Shaping a minibinder against a bacterial phosphohistidine phosphatase

The starting design was a 63-residue minibinder modelled with two helices resting against its target, a bacterial phosphohistidine phosphatase. The structures and binding outcomes described here were all predictions, with no measurements behind them.

Target sequence: MVQPSGKTVKTLYLIRHAKSSWAEGGLSDFDRSLNKRGKRDALQMGKRLKALGVTPGVVISSPAKRAITTAQKISDELGYDRGAIVLKEMLYGAVPEETIQITQSIDDGHASAMMFGHNPNMTDLINELSSFQIDNVPTCGVFCGTFDVESWADVRMGAGTQVFFEYPKLMG

Starting design: QIDWDDIDYESLRRYFRAIFKAFRASGGNRAQYEALYREMDELFDEYEEYRRSGRRRRRYARA

Predicted structure:
């Protein structure tokens, strides 16, 4: 759906998955799950995002267990149906160019989108979208940026404006 | 072993970004791809914990 001219803003949330476990022998990386800290951080970040008024139009996630689990836990706190989360295989191992292409393909009926993925991609993309700079997006770190565009297809590197960056408090 | 004092995040990110890009372009084997990702995530997690340990002063500032 095309937005009315002149005041259209697309809001993008980029999230690195919460902390995962290294203790599970026999599991592939794809199936590695969140550890106890990661589960706690995802819950608390969901509550923090809710307090900030975050209401995503669509939630997109890497299908890796640690990413989708983070997405599910945060979605639960935001009242977003976890069954509606869109899985994008490409996000597992993506680089920023691929992630921006996924962003550009989002249905224009959504004014906002959340994307859950992995480093280094999340850090590199976040550093390339706006003037915001960080050396490393910590696990469960959340970047929010806006783009003054009528269509997701027009989102470009360098064109974003940071609204916030949140991360678990023990990150300091 | 890695001397974390001689490594910065940007260099580590560029290294792995180049590897992932090349690996996907080659049509990489799923199992090798997952093994590479596992190794990379371990390094980033270790570096993140190193940085947090070196930033233990944040606990002092919040006390």
């Amino acid at each position: 759906m095309v937005q009315p001219s002149g005041k259209t803003v697309k809001t993008l949330y980029l999230i690195r998955h919460a902390k995962s476990s290294w203790a599970e022998g026999g599991l592939s990386d794809f199936d590695r799950s969140l550890n106890k800290r990661g589960k706690r951080d995802a819950l608390q970040m969901g509550k923090r995002l809710k307090a900030l008024g975050v209401t995503p139009g669509v939630v997109i996630s890497s299908p890796a267990k640690r990413a989708i689990t983070t997405a599910q836990k945060i979605s639960d706190e935001l009242g977003y149906d976890r069954g509606a989360i869109v899985l994008k295989e490409m996000l597992y191992g993506a680089v920023p160019e691929e992630t921006i292409q996924i962003t550009q393909s989002i249905d224009d009926g959504h004014a906002s989108a959340m994307m859950f993925g992995h480093n280094p991609n999340m850090t590199d993309l976040i550093n390339e979208l706006s003037s915001f700079q960080i050396d490393n997006v910590p696990t469960c770190g959340v970047f929010c940026g806006t783009f003054d565009v009528e269509s997701w297809a027009d989102v470009r590197m360098g064109a974003g404006t940071q609204v916030f960056f949140e991360y678990p408090k023990l990150m300091g | 072993q890695i001397d974390w004092d001689d490594i910065d995040y940007e260099s580590l990110r560029r290294y792995f970004r180049a590897i992932f890009k090349a690996f996907r372009a080659s049509g990489g084997n799923r199992a090798q791809y997952e093994a590479l990702y596992r190794e990379m995530d371990e390094l980033f997690d270790e570096y993140e914990e190193y940085r947090r340990s070196g930033r233990r002063r944040r606990r002092y500032a919040r006390a």

The binder's first helix presented arginines to the target's acidic E97, E98, D124 and E128, with aromatic rings near target G93 and P120. Its second helix ran past target Y92 and W22 and offered carboxylates to target R16, K19, R32 and R66. Each trial mutated the current lead, the best design up to that point.

Trial 1 changed R to Y at position 58, a binder loop residue with no steady target contact. Computed binding stayed about level, and the starting design remained the lead. The tyrosine found no lasting partner either, suggesting that this position lay outside the interface.

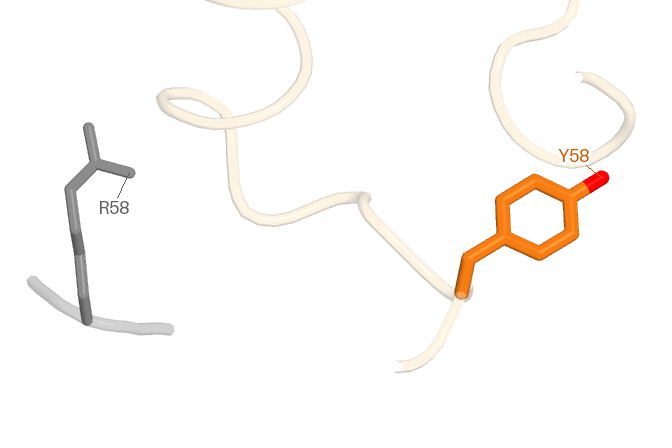
R to Y at position 58, with the old binder overlaid on the new pose and no target residue near enough to draw; close-ups show old side chains in gray, new ones in orange and target residues in blue. Dashes in these pictures mark polar contacts in a single prediction; the text goes by what most predictions agree on, which may be fewer bonds.

Trial 2 changed R to L at position 30, in the second helix, where the arginine lay against target F30 and formed a salt bridge with target E89. The calculation disfavored the mutation, and it was dropped. The variant could not be placed reliably. Leucine can cover an aromatic ring but cannot pair with a glutamate, so the lost charge was a plausible cause.

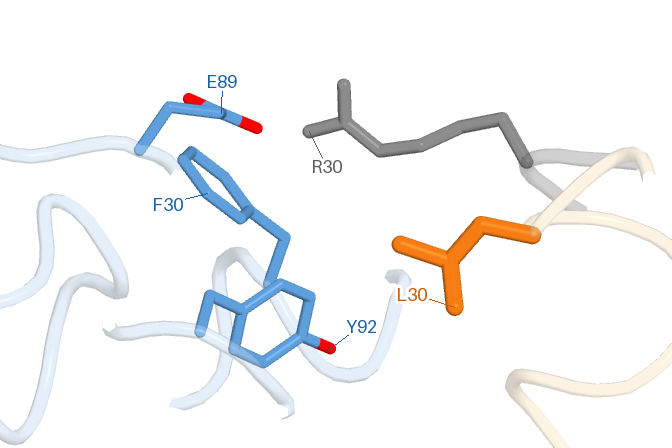
R to L at position 30, overlaid on the earlier pose, with target F30, E89 and Y92.

Trial 3 changed R to I at position 51, a second-helix residue paired with target D135. Computed binding hardly moved, and the lead stood. Isoleucine made no steady contact, so that salt bridge appeared dispensable.

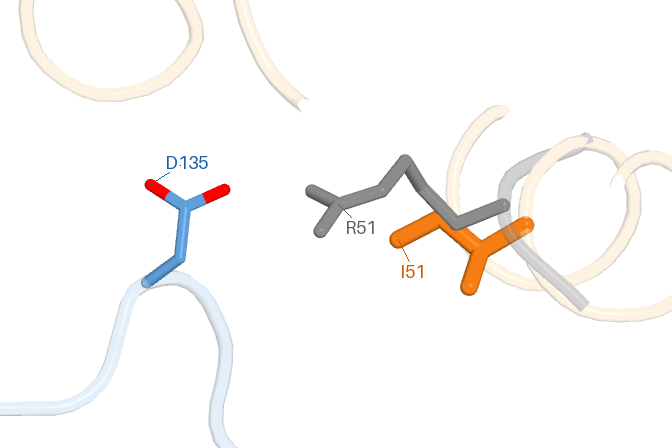
R to I at position 51, with target D135.

Trial 4 changed E to L at position 34, in the second helix. The glutamate had hydrogen-bonded to target S28 and leaned on target Y92. The calculation had no real preference, so the glutamate stayed. Leucine kept the Y92 contact, while binder K21 gained a salt bridge to target E97. Packing and small adjustments elsewhere may have offset the missing hydrogen bond.

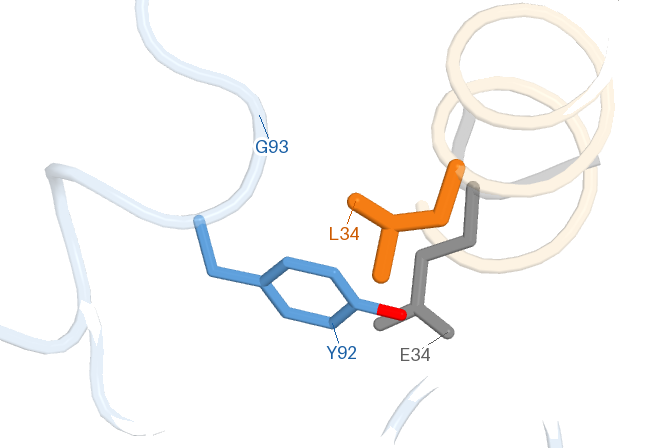
E to L at position 34, the old binder overlaid on the new pose, with target Y92 and G93.

Trial 5 changed R to I at position 38, where the second-helix arginine touched target D29 and sat near the like charge of target R32. Computed binding went down, and the mutation was discarded. No dependable pose emerged. Arginine's reach and polar tip perhaps mattered more than any repulsion it suffered.

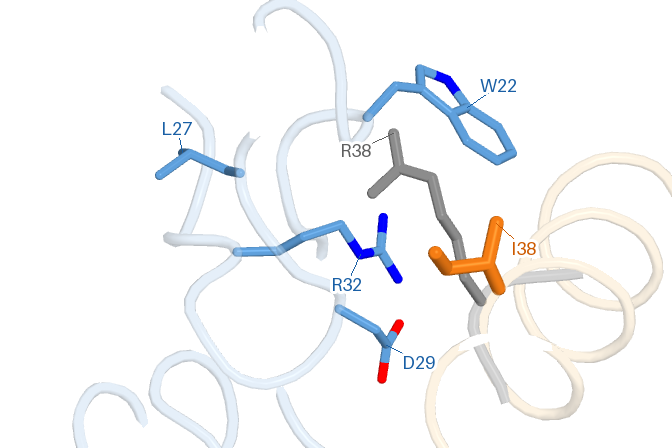
R to I at position 38, with target W22, L27, D29 and R32.

Trial 6 changed Y to F at position 9, in the first helix. The tyrosine had rested on target D135 and N136, hydrogen-bonding to the latter. This mutation was favored by the calculation and gave a new lead. Phenylalanine still lay against N136, and binder F20 moved from target G93 to P120, while binder Y47 reached target D135. The ring was apparently sufficient, and removing its hydroxyl may have let the helices settle better.

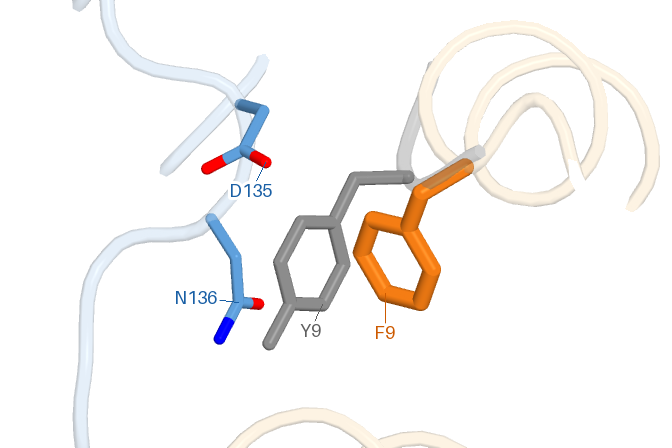
Y to F at position 9, with target D135 and N136.

Trial 7 combined F to I at position 44, D to E at position 45 and R to P at position 62. In the second helix, F44 had covered target N119 and P120, and D45 had paired with target R16 and hydrogen-bonded to target W22; the binder's loop residue R62 had no steady partner. Computed binding went up, and all three were carried forward. Isoleucine touched N119, and proline stayed clear of the target. The longer glutamate paired with target K19 and both packed against and hydrogen-bonded to W22. Its reach may have helped, but no single mutation could be credited.

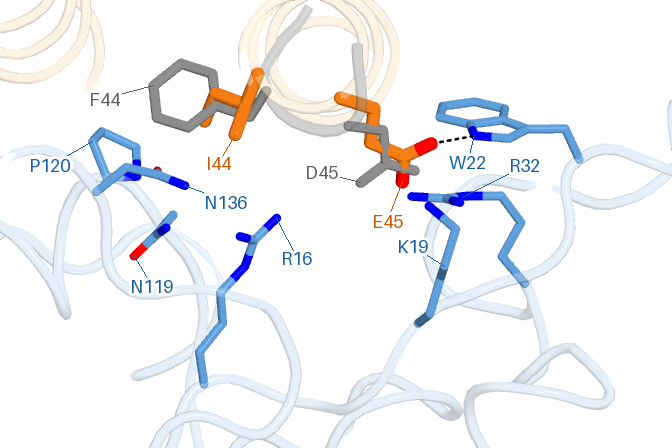
D to E at position 45 and F to I at position 44, with target R16, K19, W22, N119 and P120.

Trial 8 combined R to K at position 24, R to E at position 30 and R to T at position 38. R24, in the first helix, had hydrogen-bonded to the target's M90 backbone and paired with its E98. R30 had engaged target F30 and E89, and R38 had touched target W22 and the L27 backbone. The calculation strongly disfavored the set, leaving the lead in place. The pose became uncertain. A glutamate facing E89 would be expected to repel it, though the three effects could not be separated.

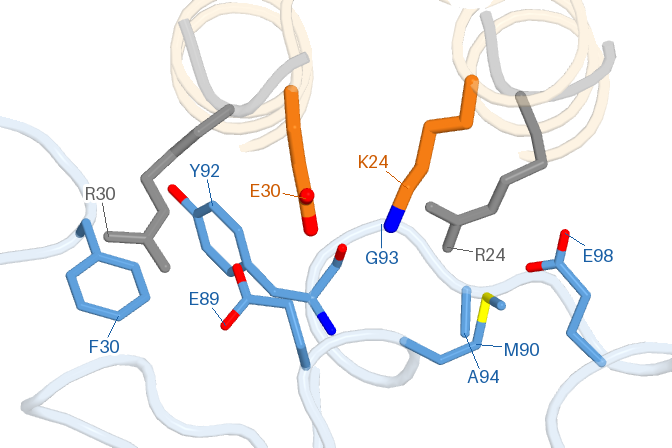
R to K at position 24 and R to E at position 30, overlaid on the earlier pose, with target F30, E89, M90 and E98.

Trial 9 changed F to W at position 16, a first-helix residue that only grazed target P120. Computed binding rose, and this variant became the current lead. Tryptophan packed properly against P120. Proline rings sit well on aromatic faces, and the larger indole probably closed a gap left by phenylalanine.

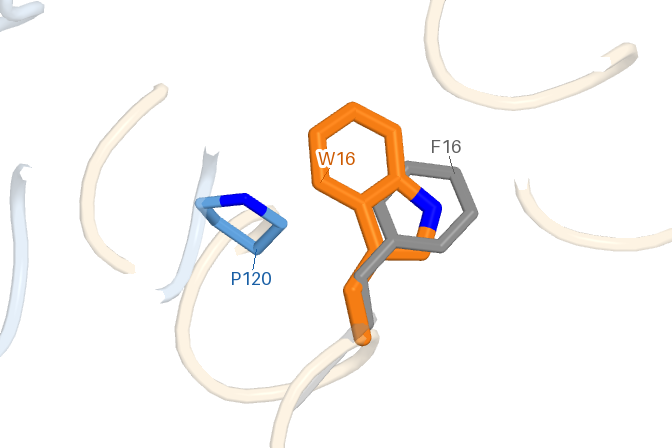
F to W at position 16, with target P120.

Trial 10 changed E to R at position 42, where the second helix met target W22. The calculation found little difference, and the mutation was not kept. Arginine lay against W22 too, suggesting that the contact depended on the side chain's carbon stem more than its charge.

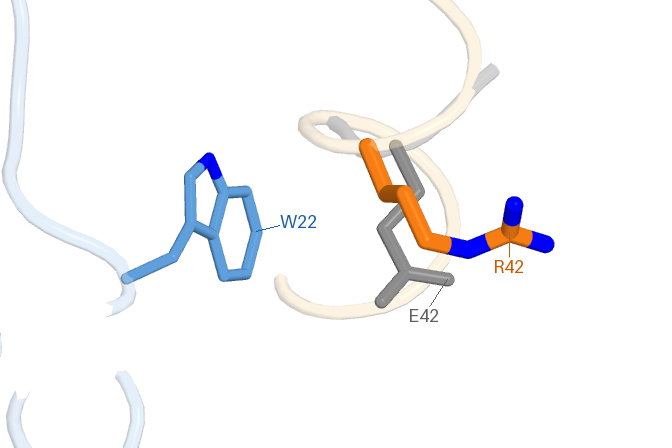
E to R at position 42, with target W22.

Trial 11 changed Y to F at position 37. This second-helix tyrosine nestled against target Y92, G93 and H118 and hydrogen-bonded to the G93 backbone. Computed binding fell sharply, so the tyrosine was retained. Phenylalanine kept all three packing partners but lost the hydrogen bond, and binder E34 lost its hold on target S28 and F30. The hydroxyl probably anchored this region, in contrast to the expendable one at position 9.

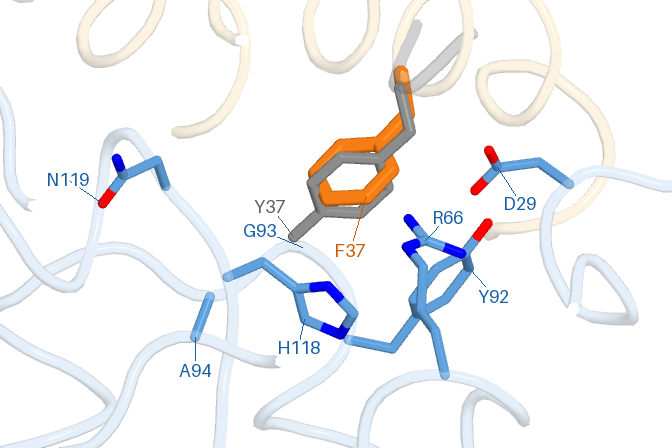
Y to F at position 37, with target Y92, G93, A94 and H118.

Trial 12 changed E to V at position 34, where the glutamate now touched target D29, F30 and Y92 and hydrogen-bonded to target S28. The mutation was heavily disfavored by the calculation and set aside. No trustworthy pose was obtained. Since leucine had been tolerated, although in an earlier lead, the lost hydrogen bond alone was an unlikely explanation. Valine is shorter, and its branching next to the backbone suits helices less well.

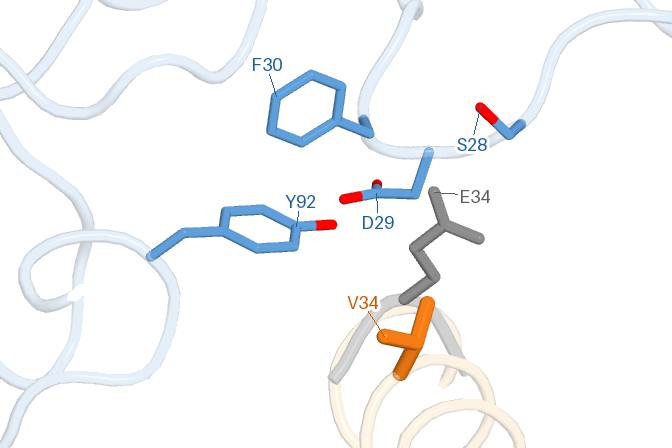
E to V at position 34, overlaid on the earlier pose, with target S28, D29, F30 and Y92.

Trial 13 changed R to E at position 13, in the first helix. The arginine had lain across target P120 and T123, paired with D124 and hydrogen-bonded to the D135 backbone. Computed binding went far down, and the lead was unchanged. The variant's placement was unreliable. Reversing the charge presumably turned attraction to D124 into repulsion and removed a hydrogen-bond donor.

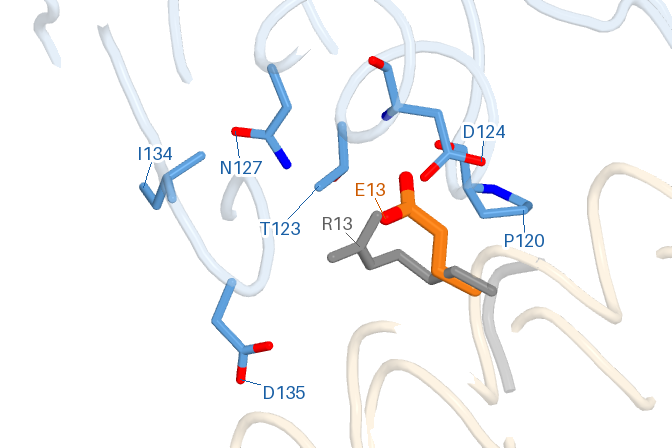
R to E at position 13, overlaid on the earlier pose, with target P120, T123, D124 and D135.

Trial 14 changed R to I at position 38 in the current lead, where the arginine rested on target W22. The calculation disfavored it by a wide margin, and arginine stayed. As in trial 5, no convincing pose resulted. A short, branched side chain seemed ill suited here, though the modest arginine contact did not explain the size of the loss.

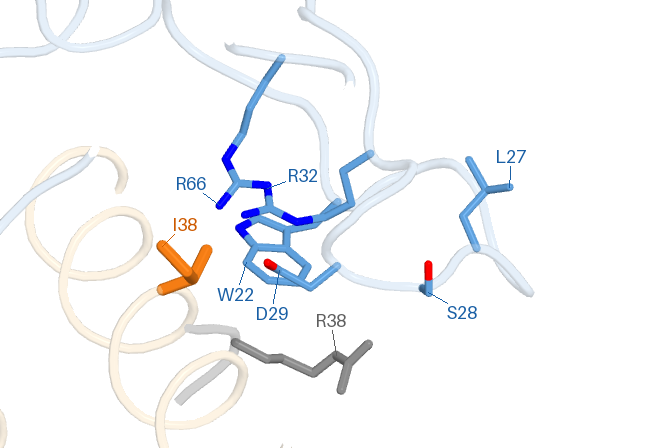
R to I at position 38, with target W22, L27, D29 and R32.

Trial 15 combined R to G at position 24, R to S at position 30 and D to E at position 41. The arginines had paired with target E98 and E89, respectively, while D41, in the second helix, touched target W22 and bridged target R32 and R66. Computed binding dropped steeply, and none was adopted. The complex could not be modelled with confidence. Losing two salt bridges was a likely contributor, and the effect of lengthening D41 remained unknown.

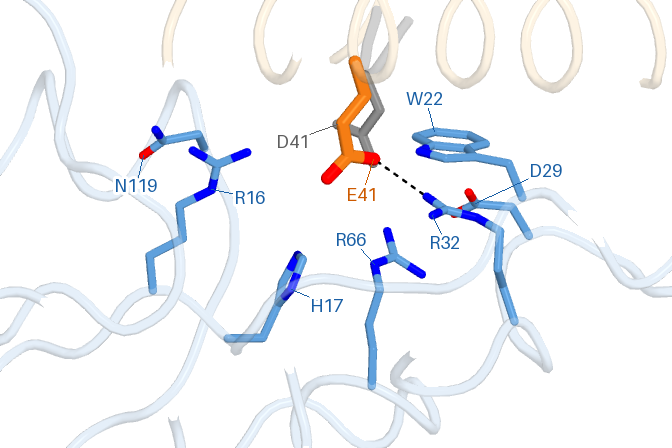
D to E at position 41, with target W22, D29, R32 and R66.

Trial 16 changed I to G at position 44, where isoleucine sat against target N119. Computed binding went down, so isoleucine was kept. Glycine merely brushed target N136, and binder E34 lost its contacts with target S28, F30 and Y92. Unlike phenylalanine or isoleucine, glycine offers no side chain for packing and may also have loosened the helix.

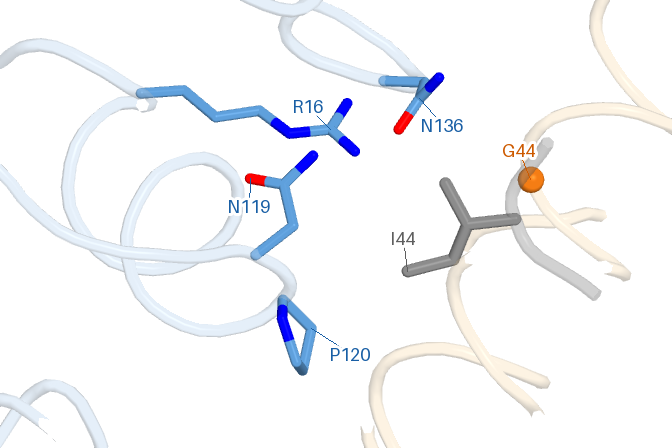
I to G at position 44, with target R16, N119, P120 and N136.

The best design overall came from trial 9, and the calculation strongly favored it over the start, with a confidently predicted interface. It carried Y to F at position 9, F to W at position 16, F to I at position 44, D to E at position 45 and R to P at position 62.

Final design: QIDWDDIDFESLRRYWRAIFKAFRASGGNRAQYEALYREMDELIEEYEEYRRSGRRRRRYAPA

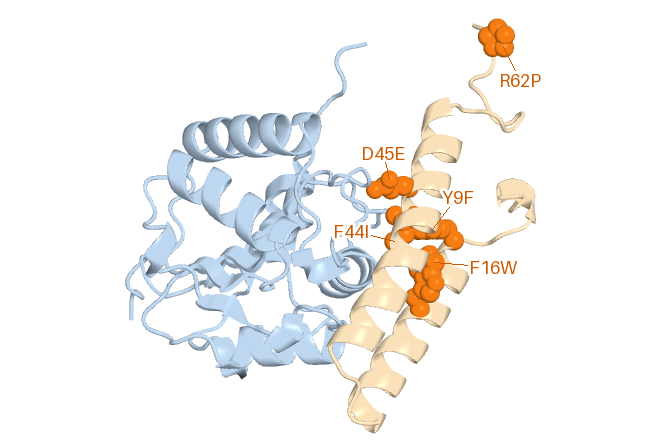
The final complex, with the target in pale blue, the binder in pale orange and side chains that differ from the start as orange spheres.

Against this target, the predictions favored three kinds of ring on the binder: phenylalanine at position 9 beside target N136, tryptophan at 16 over target P120, and tyrosine at 37 with its hydroxyl available to the target's G93 backbone. They favored arginine at 13 and 30, facing target D124 and E89, and at 38 beside target W22. Position 34 accepted glutamate or leucine, and position 44 did better with a hydrophobic side chain. Binder R24, D41 and E45 supplied complementary charges but were never tested alone, while positions 42, 51 and 58 tolerated the replacements tried. The predictions argued against an acid at 13, leucine at 30, valine at 34, phenylalanine at 37, isoleucine at 38 and glycine at 44.